Scientist: The surface this antibody Fv covers is a short helix and several nearby loops on a putative PLATZ family transcription repressor from Medicago truncatula.

The target sequence is: MMCVPWLVNLLAITSFFATCEAHPNKSRNERNKFCLDCNENPLCESCIESRHKDHLVIQIRRSSYNEVVKTTEIYKHVDLLGIQTYVINSSSVVYLNKRAHAQSKRFDLEKIGHSRDSFCKRCDIYLMDSTYFCSLACKVNLWSQSHFFLYNISMILGLDFVQKNFT

The starting design is: VH: QVQLVQSGAEVKKPGASVKVSCKASGYTITDRPLGWFRQAPGQGLEWIGDIYLSLRVRNYNEIFKGKATMTADTSTNTAYMELSSLRSEDTAVYYCSRTLPYNIPDYWGQGTLVTVSS VL: DIQMTQRPDSLSASVGDRVTMSCKSSQSLYLKSKNENLLTWYQQKPGQPPKLLIYWASTRASGVPDRFSGSGSGTDFTFTISSLQPEDIATYYCQNSRRLPITFGQGTKVEIK

Colleague: Every structure and binding effect we discuss is computed, and none is measured. Numbering runs sequentially along each chain. Binder residues are marked VH or VL, and unmarked residues belong to the target. The reference is the best design so far, initially the starting one.

Scientist: VH Asp31 rests against Leu81, and VH Arg32 forms a salt bridge with Asp79. True or false: VH Asp31Gly + VH Arg32Gln makes a weaker binder.

Colleague: True, it is predicted to be far weaker, with no reliable bound structure. Glutamine cannot supply the charge that pairs with Asp79, a plausible cause, but the glycine could contribute too.

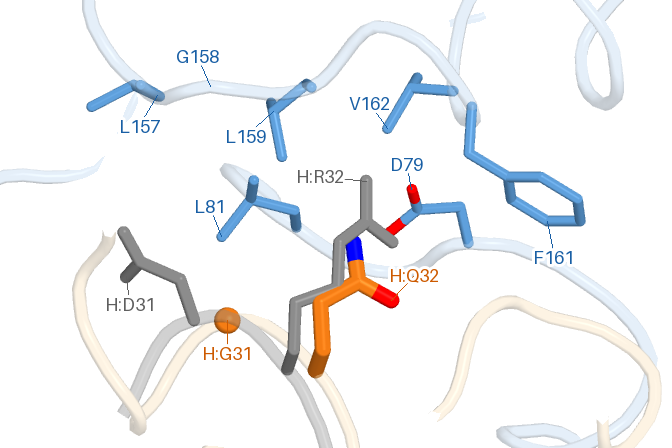
VH Asp31Gly + VH Arg32Gln is overlaid on the reference pose near Asp79 and Leu81, with old side chains gray, new ones orange and target residues blue. Throughout, dashed lines are the polar contacts of just the one model drawn; a bond that most other predictions lack is treated as absent in the text.

Scientist: VH Tyr102 makes a backbone-to-backbone hydrogen bond with Lys76, packs against His77 and hydrogen-bonds to its backbone. Your verdict on VH Tyr102Phe: a help, a hindrance or neither?

Colleague: A large hindrance in the prediction, which leaves the binder's placement uncertain. Phenylalanine keeps the ring but lacks the hydroxyl, which this particular design may depend on.

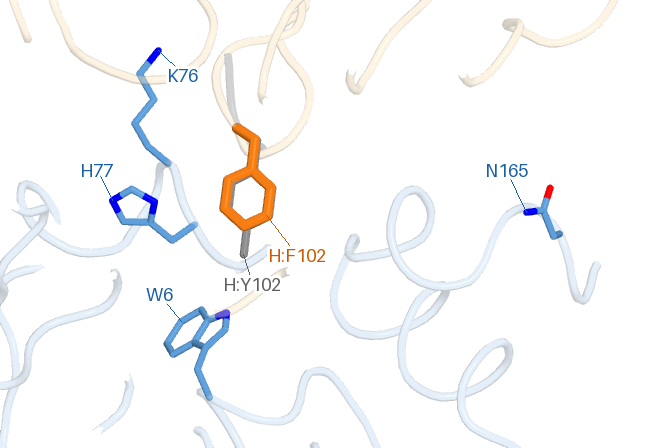
VH Tyr102Phe is shown with Trp6, Lys76 and His77.

Scientist: VL Ser33 touches Trp6, Leu36 and Asn39 and hydrogen-bonds to the Leu36 backbone. VL Arg98 pairs with Asp37 and lies against Leu56. Would VL Ser33Lys + VL Arg98Ala strengthen the grip?

Colleague: No, the predicted grip weakens sharply, and no dependable pose emerges. Lysine may crowd the serine's niche, while alanine gives up a salt bridge. Either could be responsible.

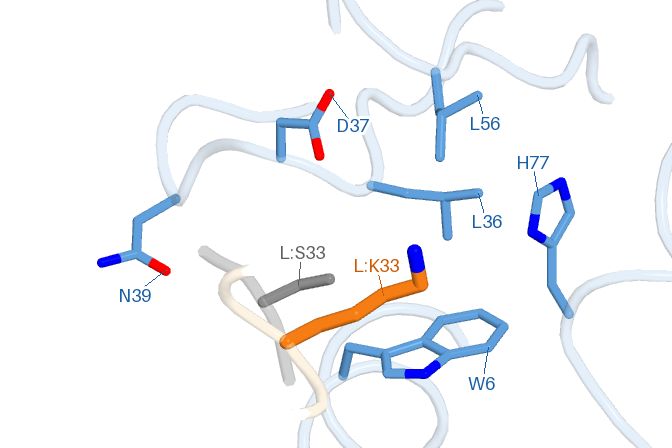
VL Ser33Lys is shown among Trp6, Leu36, Asp37 and Asn39.

Scientist: Back to VH Asp31, against Leu81. Does VH Asp31Glu give better affinity than the reference has?

Colleague: No, predicted affinity is about equal, so the reference stays. Glutamate still touches Leu81, and VH Arg56 gains a contact with Val87. The site apparently has room for a longer acid but little use for it.

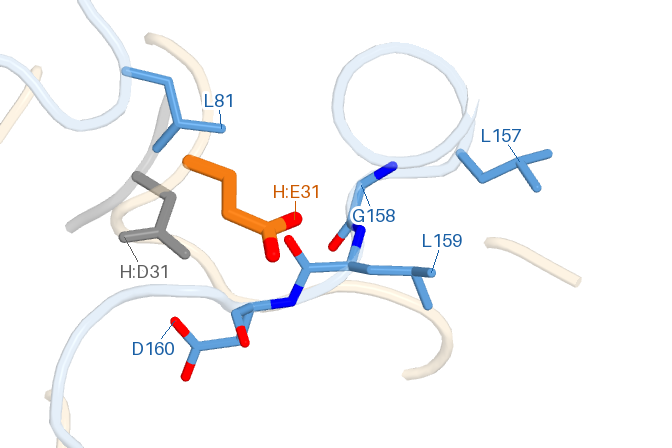
VH Asp31Glu is shown beside Leu81 and Leu157 to Asp160.

Scientist: VH Ser54, in CDR-H2, only grazes Thr85. If the binder carried VH Ser54Leu, would binding get stronger?

Colleague: No, it is predicted to weaken greatly, and the model cannot settle on a complex. The serine's slight contact doesn't explain that. Perhaps a branched, nonpolar side chain suits this loop position poorly.

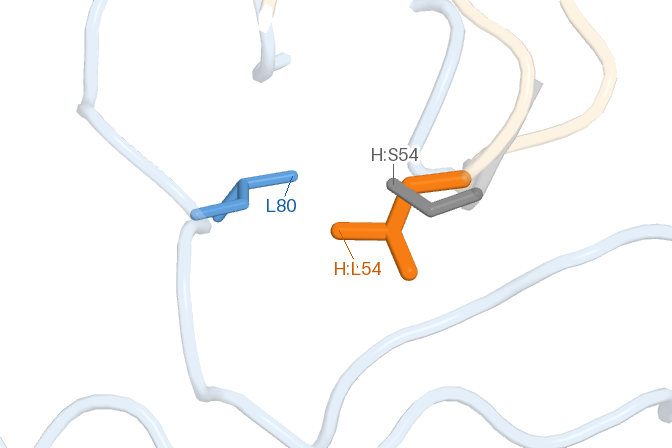
VH Ser54Leu is shown near Leu80.

Scientist: VH Asn103, in CDR-H3, packs against Lys76 and hydrogen-bonds to it. True or false: VH Asn103Ser changes binding very little.

Colleague: False; predicted binding deteriorates badly, with no trustworthy pose. Serine is polar too, but may be too short to replace the amide beside Lys76 or to support the loop in the same way.

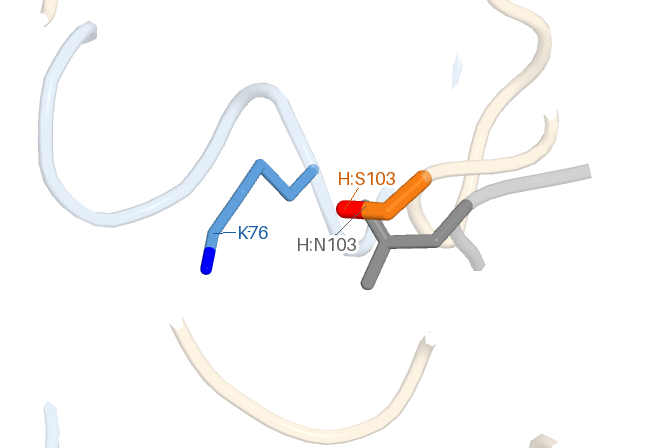
VH Asn103Ser is shown next to Lys76.

Scientist: VH Leu55 packs against Thr71 and Leu80, with backbone hydrogen bonds to Thr71 and Ser92. VL Lys34 has no lasting target contact. True or false: VH Leu55Met + VL Lys34Asn weakens binding.

Colleague: False, the model makes it a stronger binder, and it becomes the reference. Methionine keeps the leucine's contacts and also reaches Thr85, while asparagine hydrogen-bonds to Trp6. A flexible nonpolar chain and a short amide both seem to fit, though their contributions can't be separated.

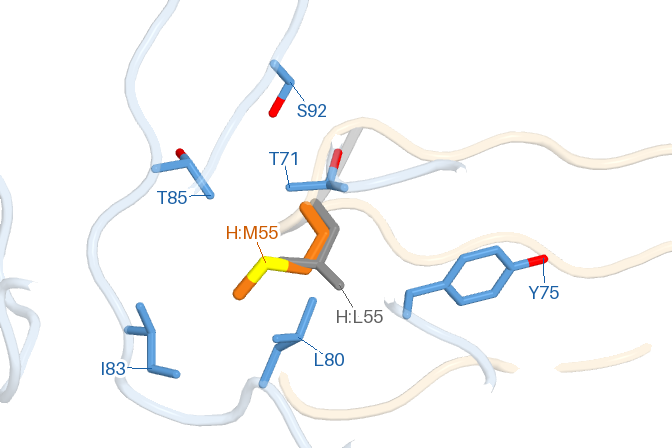
VH Leu55Met is shown among Thr71, Leu80, Thr85 and Ser92.

Scientist: VH Ser54 brushes Thr85, and VL Ile102 brushes Lys76. Is VH Ser54His + VL Ile102Tyr a help, a hindrance or neither?

Colleague: Neither, by the prediction, so it isn't kept. Histidine skims Thr85 and Thr131, and tyrosine skims Lys76. VH Asp50 loses its salt bridge to Lys76, and VH Asn103 loses its hold on that lysine. The contacts don't explain why this costs so little. Histidine's fit does suggest that size alone was not leucine's problem at VH position 54.

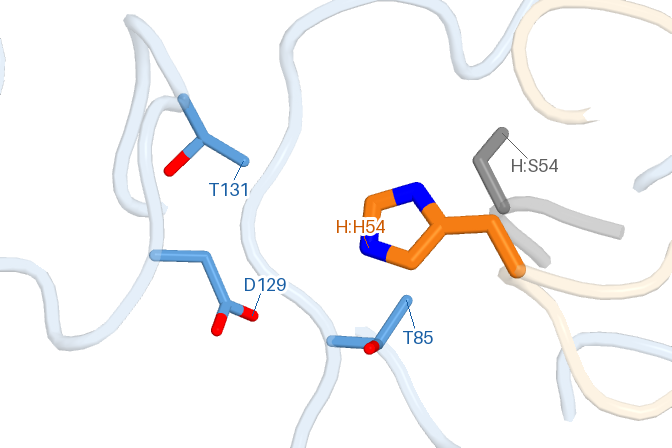
VH Ser54His is shown with Thr85, Asp129 and Thr131.

Scientist: VL Arg99, in CDR-L3, hydrogen-bonds to the Asp54 backbone and lies along Asp54, His55 and Leu56. Would VL Arg99Lys strengthen the grip?

Colleague: Yes, it strengthens predicted binding and is carried forward. Yet lysine only grazes Asp54 and Leu56, and VL Arg98 loses its Leu56 contact. The charge is preserved and the end group is smaller, but the contacts offer no explanation for the gain.

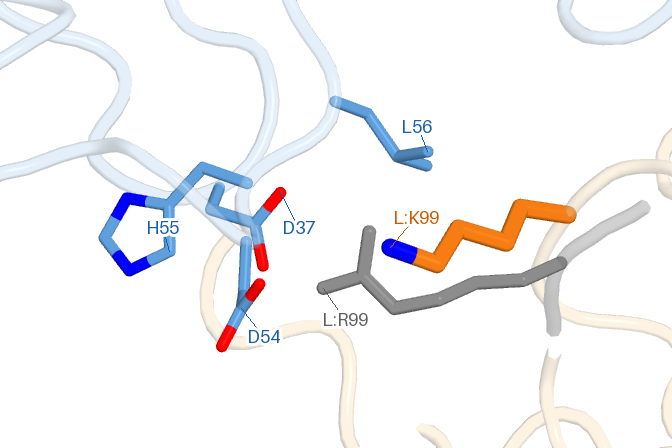
VL Arg99Lys is shown near Asp37, Asp54, His55 and Leu56.

Scientist: VH Leu100 makes no consistent contact with the target, while VL Leu100 packs against Lys76. Does VH Leu100Met + VL Leu100Asp give better affinity than the reference has?

Colleague: Yes, better predicted affinity, making this the new reference. The aspartate forms a salt bridge with Lys76, the methionine still has no regular partner, and VH Asp50 stops packing against Tyr75. Giving the lysine an opposite charge is the likeliest reason, though the methionine could act indirectly.

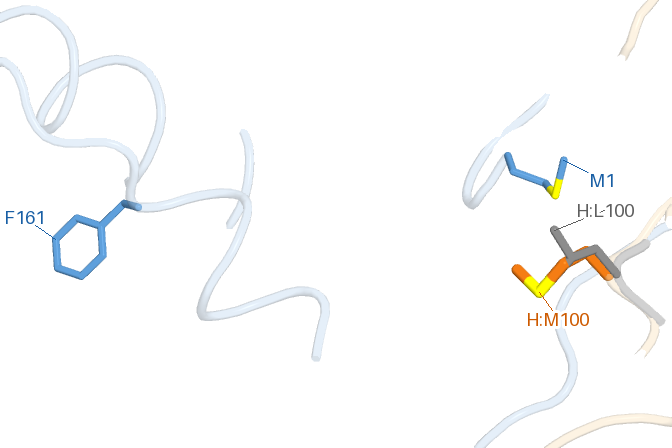
VH Leu100Met is shown with Met1 and Phe161.

Scientist: VL Leu31, in CDR-L1, rests against Asp37. If the binder carried VL Leu31Glu, would binding get stronger?

Colleague: No, it is expected to weaken instead, so the leucine stays. Glutamate puts a negative charge close to Asp37, and they probably repel. VL Arg98 regains Leu56, but VL Asn34 loses its bond to Trp6 and VH Pro101 loses contact with Val78.

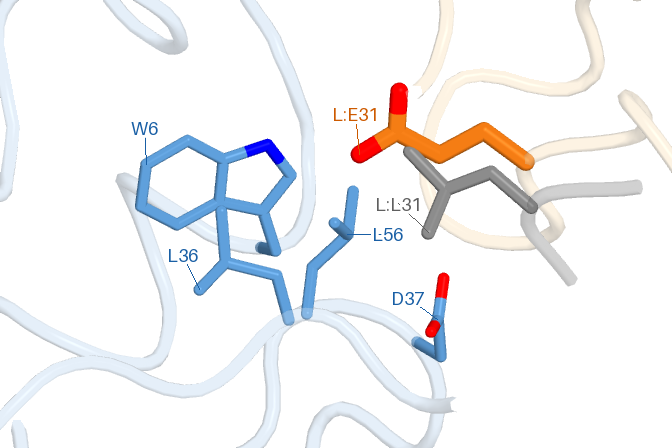
VL Leu31Glu is shown with Trp6, Leu36, Asp37 and Leu56.

Scientist: In this reference, VH Tyr102 hydrogen-bonds to Trp6 as well as holding Lys76 and His77. VH Pro105 has no stable target contact. True or false: VH Tyr102Phe + VH Pro105Thr changes binding very little.

Colleague: True, as modelled, and the reference stands. Phenylalanine loses the hydrogen bonds to Trp6 and His77 but keeps the Lys76 backbone bond and packs against His77 and Ile156. Threonine finds no steady partner. VH Met100 now touches Phe161, VH Pro101 touches Ile156, and VH Asp50 regains its packing with Tyr75. That packing, or the improved reference, may cushion the loss of the hydroxyl, which was so costly before.

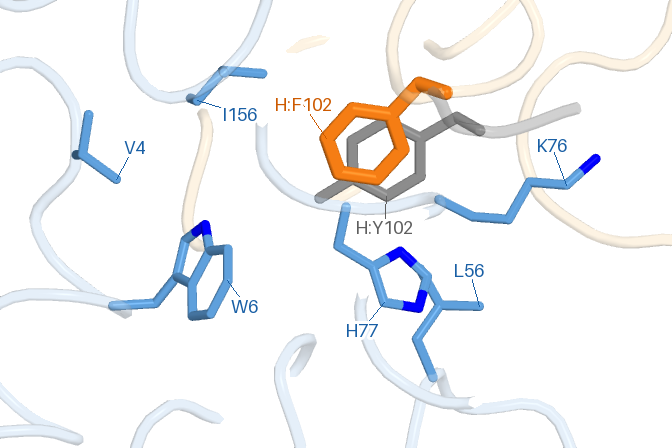
VH Tyr102Phe is shown among Trp6, Lys76, His77 and Ile156.

Scientist: VH Asp31 still leans on Leu81, and VL Gln27 hardly reaches Asp54. True or false: VH Asp31Gly + VL Gln27Leu makes a weaker binder.

Colleague: False; computed binding barely shifts, and neither change is kept. Glycine only brushes Leu81, leucine only brushes Asp54, and VH Tyr52 gains a contact with Leu80. This hints that losing VH Arg32 drove the earlier failure with this glycine, although the surrounding design differs.

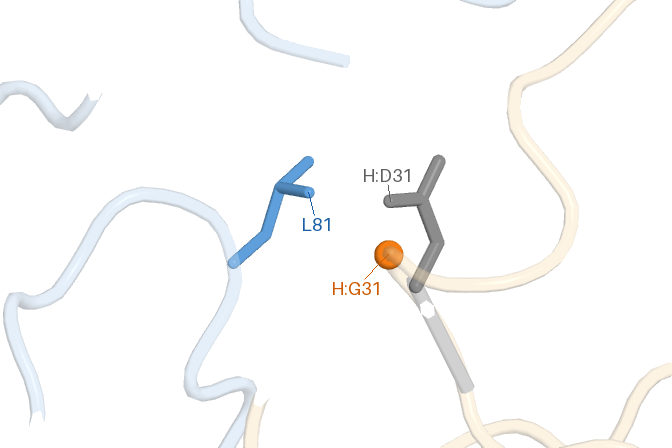
VH Asp31Gly is shown beside Leu81.

Scientist: VL Lys32 now just grazes Asp37, and VL Glu36 has no persistent target contact. Your verdict on VL Lys32Pro + VL Glu36Tyr?

Colleague: Neither help nor hindrance in the prediction, so the reference remains. Proline packs against Asp37, while tyrosine finds no lasting partner. VL Leu31 gains Leu36 and VL Arg98 bonds to the Asp54 backbone, but VL Asn34 loses its bond to Trp6. The gains and the loss may cancel.

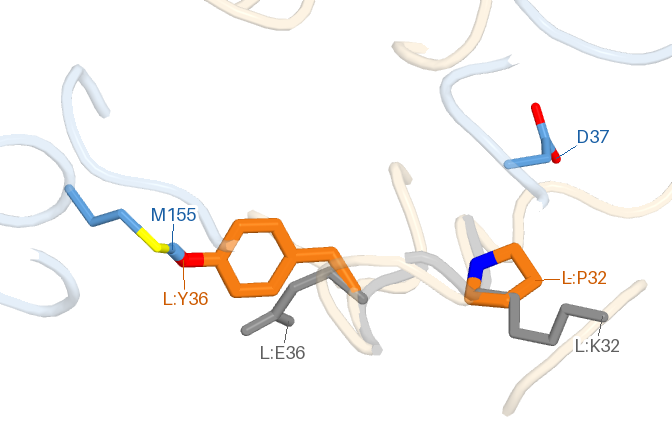
VL Lys32Pro + VL Glu36Tyr is shown with Asp37 and Met155.

Scientist: Which design comes out best overall?

Colleague: The one carrying VH Leu55Met + VH Leu100Met + VL Lys34Asn + VL Arg99Lys + VL Leu100Asp. It is predicted to bind far better than the start, with a confidently modelled interface.

Its sequence is: VH: QVQLVQSGAEVKKPGASVKVSCKASGYTITDRPLGWFRQAPGQGLEWIGDIYLSMRVRNYNEIFKGKATMTADTSTNTAYMELSSLRSEDTAVYYCSRTMPYNIPDYWGQGTLVTVSS VL: DIQMTQRPDSLSASVGDRVTMSCKSSQSLYLKSNNENLLTWYQQKPGQPPKLLIYWASTRASGVPDRFSGSGSGTDFTFTISSLQPEDIATYYCQNSRKDPITFGQGTKVEIK

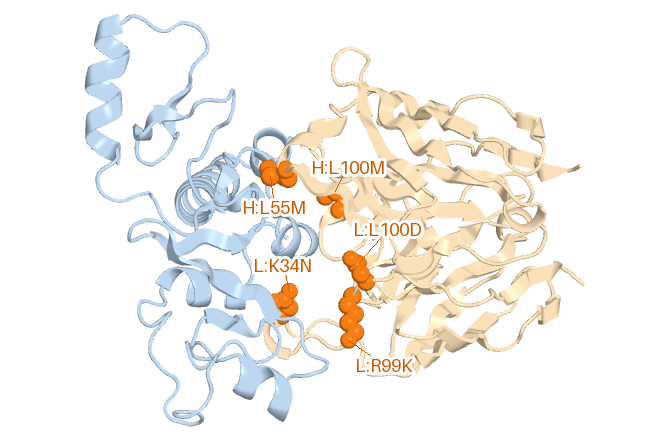
The whole final complex is shown with the target pale blue, the binder pale orange and side chains that differ from the start as orange spheres.

Scientist: So what does this target want from a binder?

Colleague: The predictions favor matched charges: VH Asp50 and VL Asp100 for Lys76, VH Arg32 for Asp79, and VL Arg98 for Asp37. Around the helix, they favor an amide at VH Asn103 and an aromatic ring at VH position 102, most safely tyrosine. VH Pro33, VH Tyr52 and VH Val57 pack around Tyr75, though none of them is varied here.

The best design also has flexible, nonpolar VH Met55 reaching Leu80 and Thr85, and small, polar VL Ser33 and VL Asn34 beside Trp6. Lysine does better than arginine at VL position 99, while VH position 31 appears tolerant.

The predictions argue against an acid at VL position 31 beside Asp37, leucine at VH position 54, and serine at VH position 103. They also disfavor the paired changes that remove the arginines facing Asp79 and Asp37.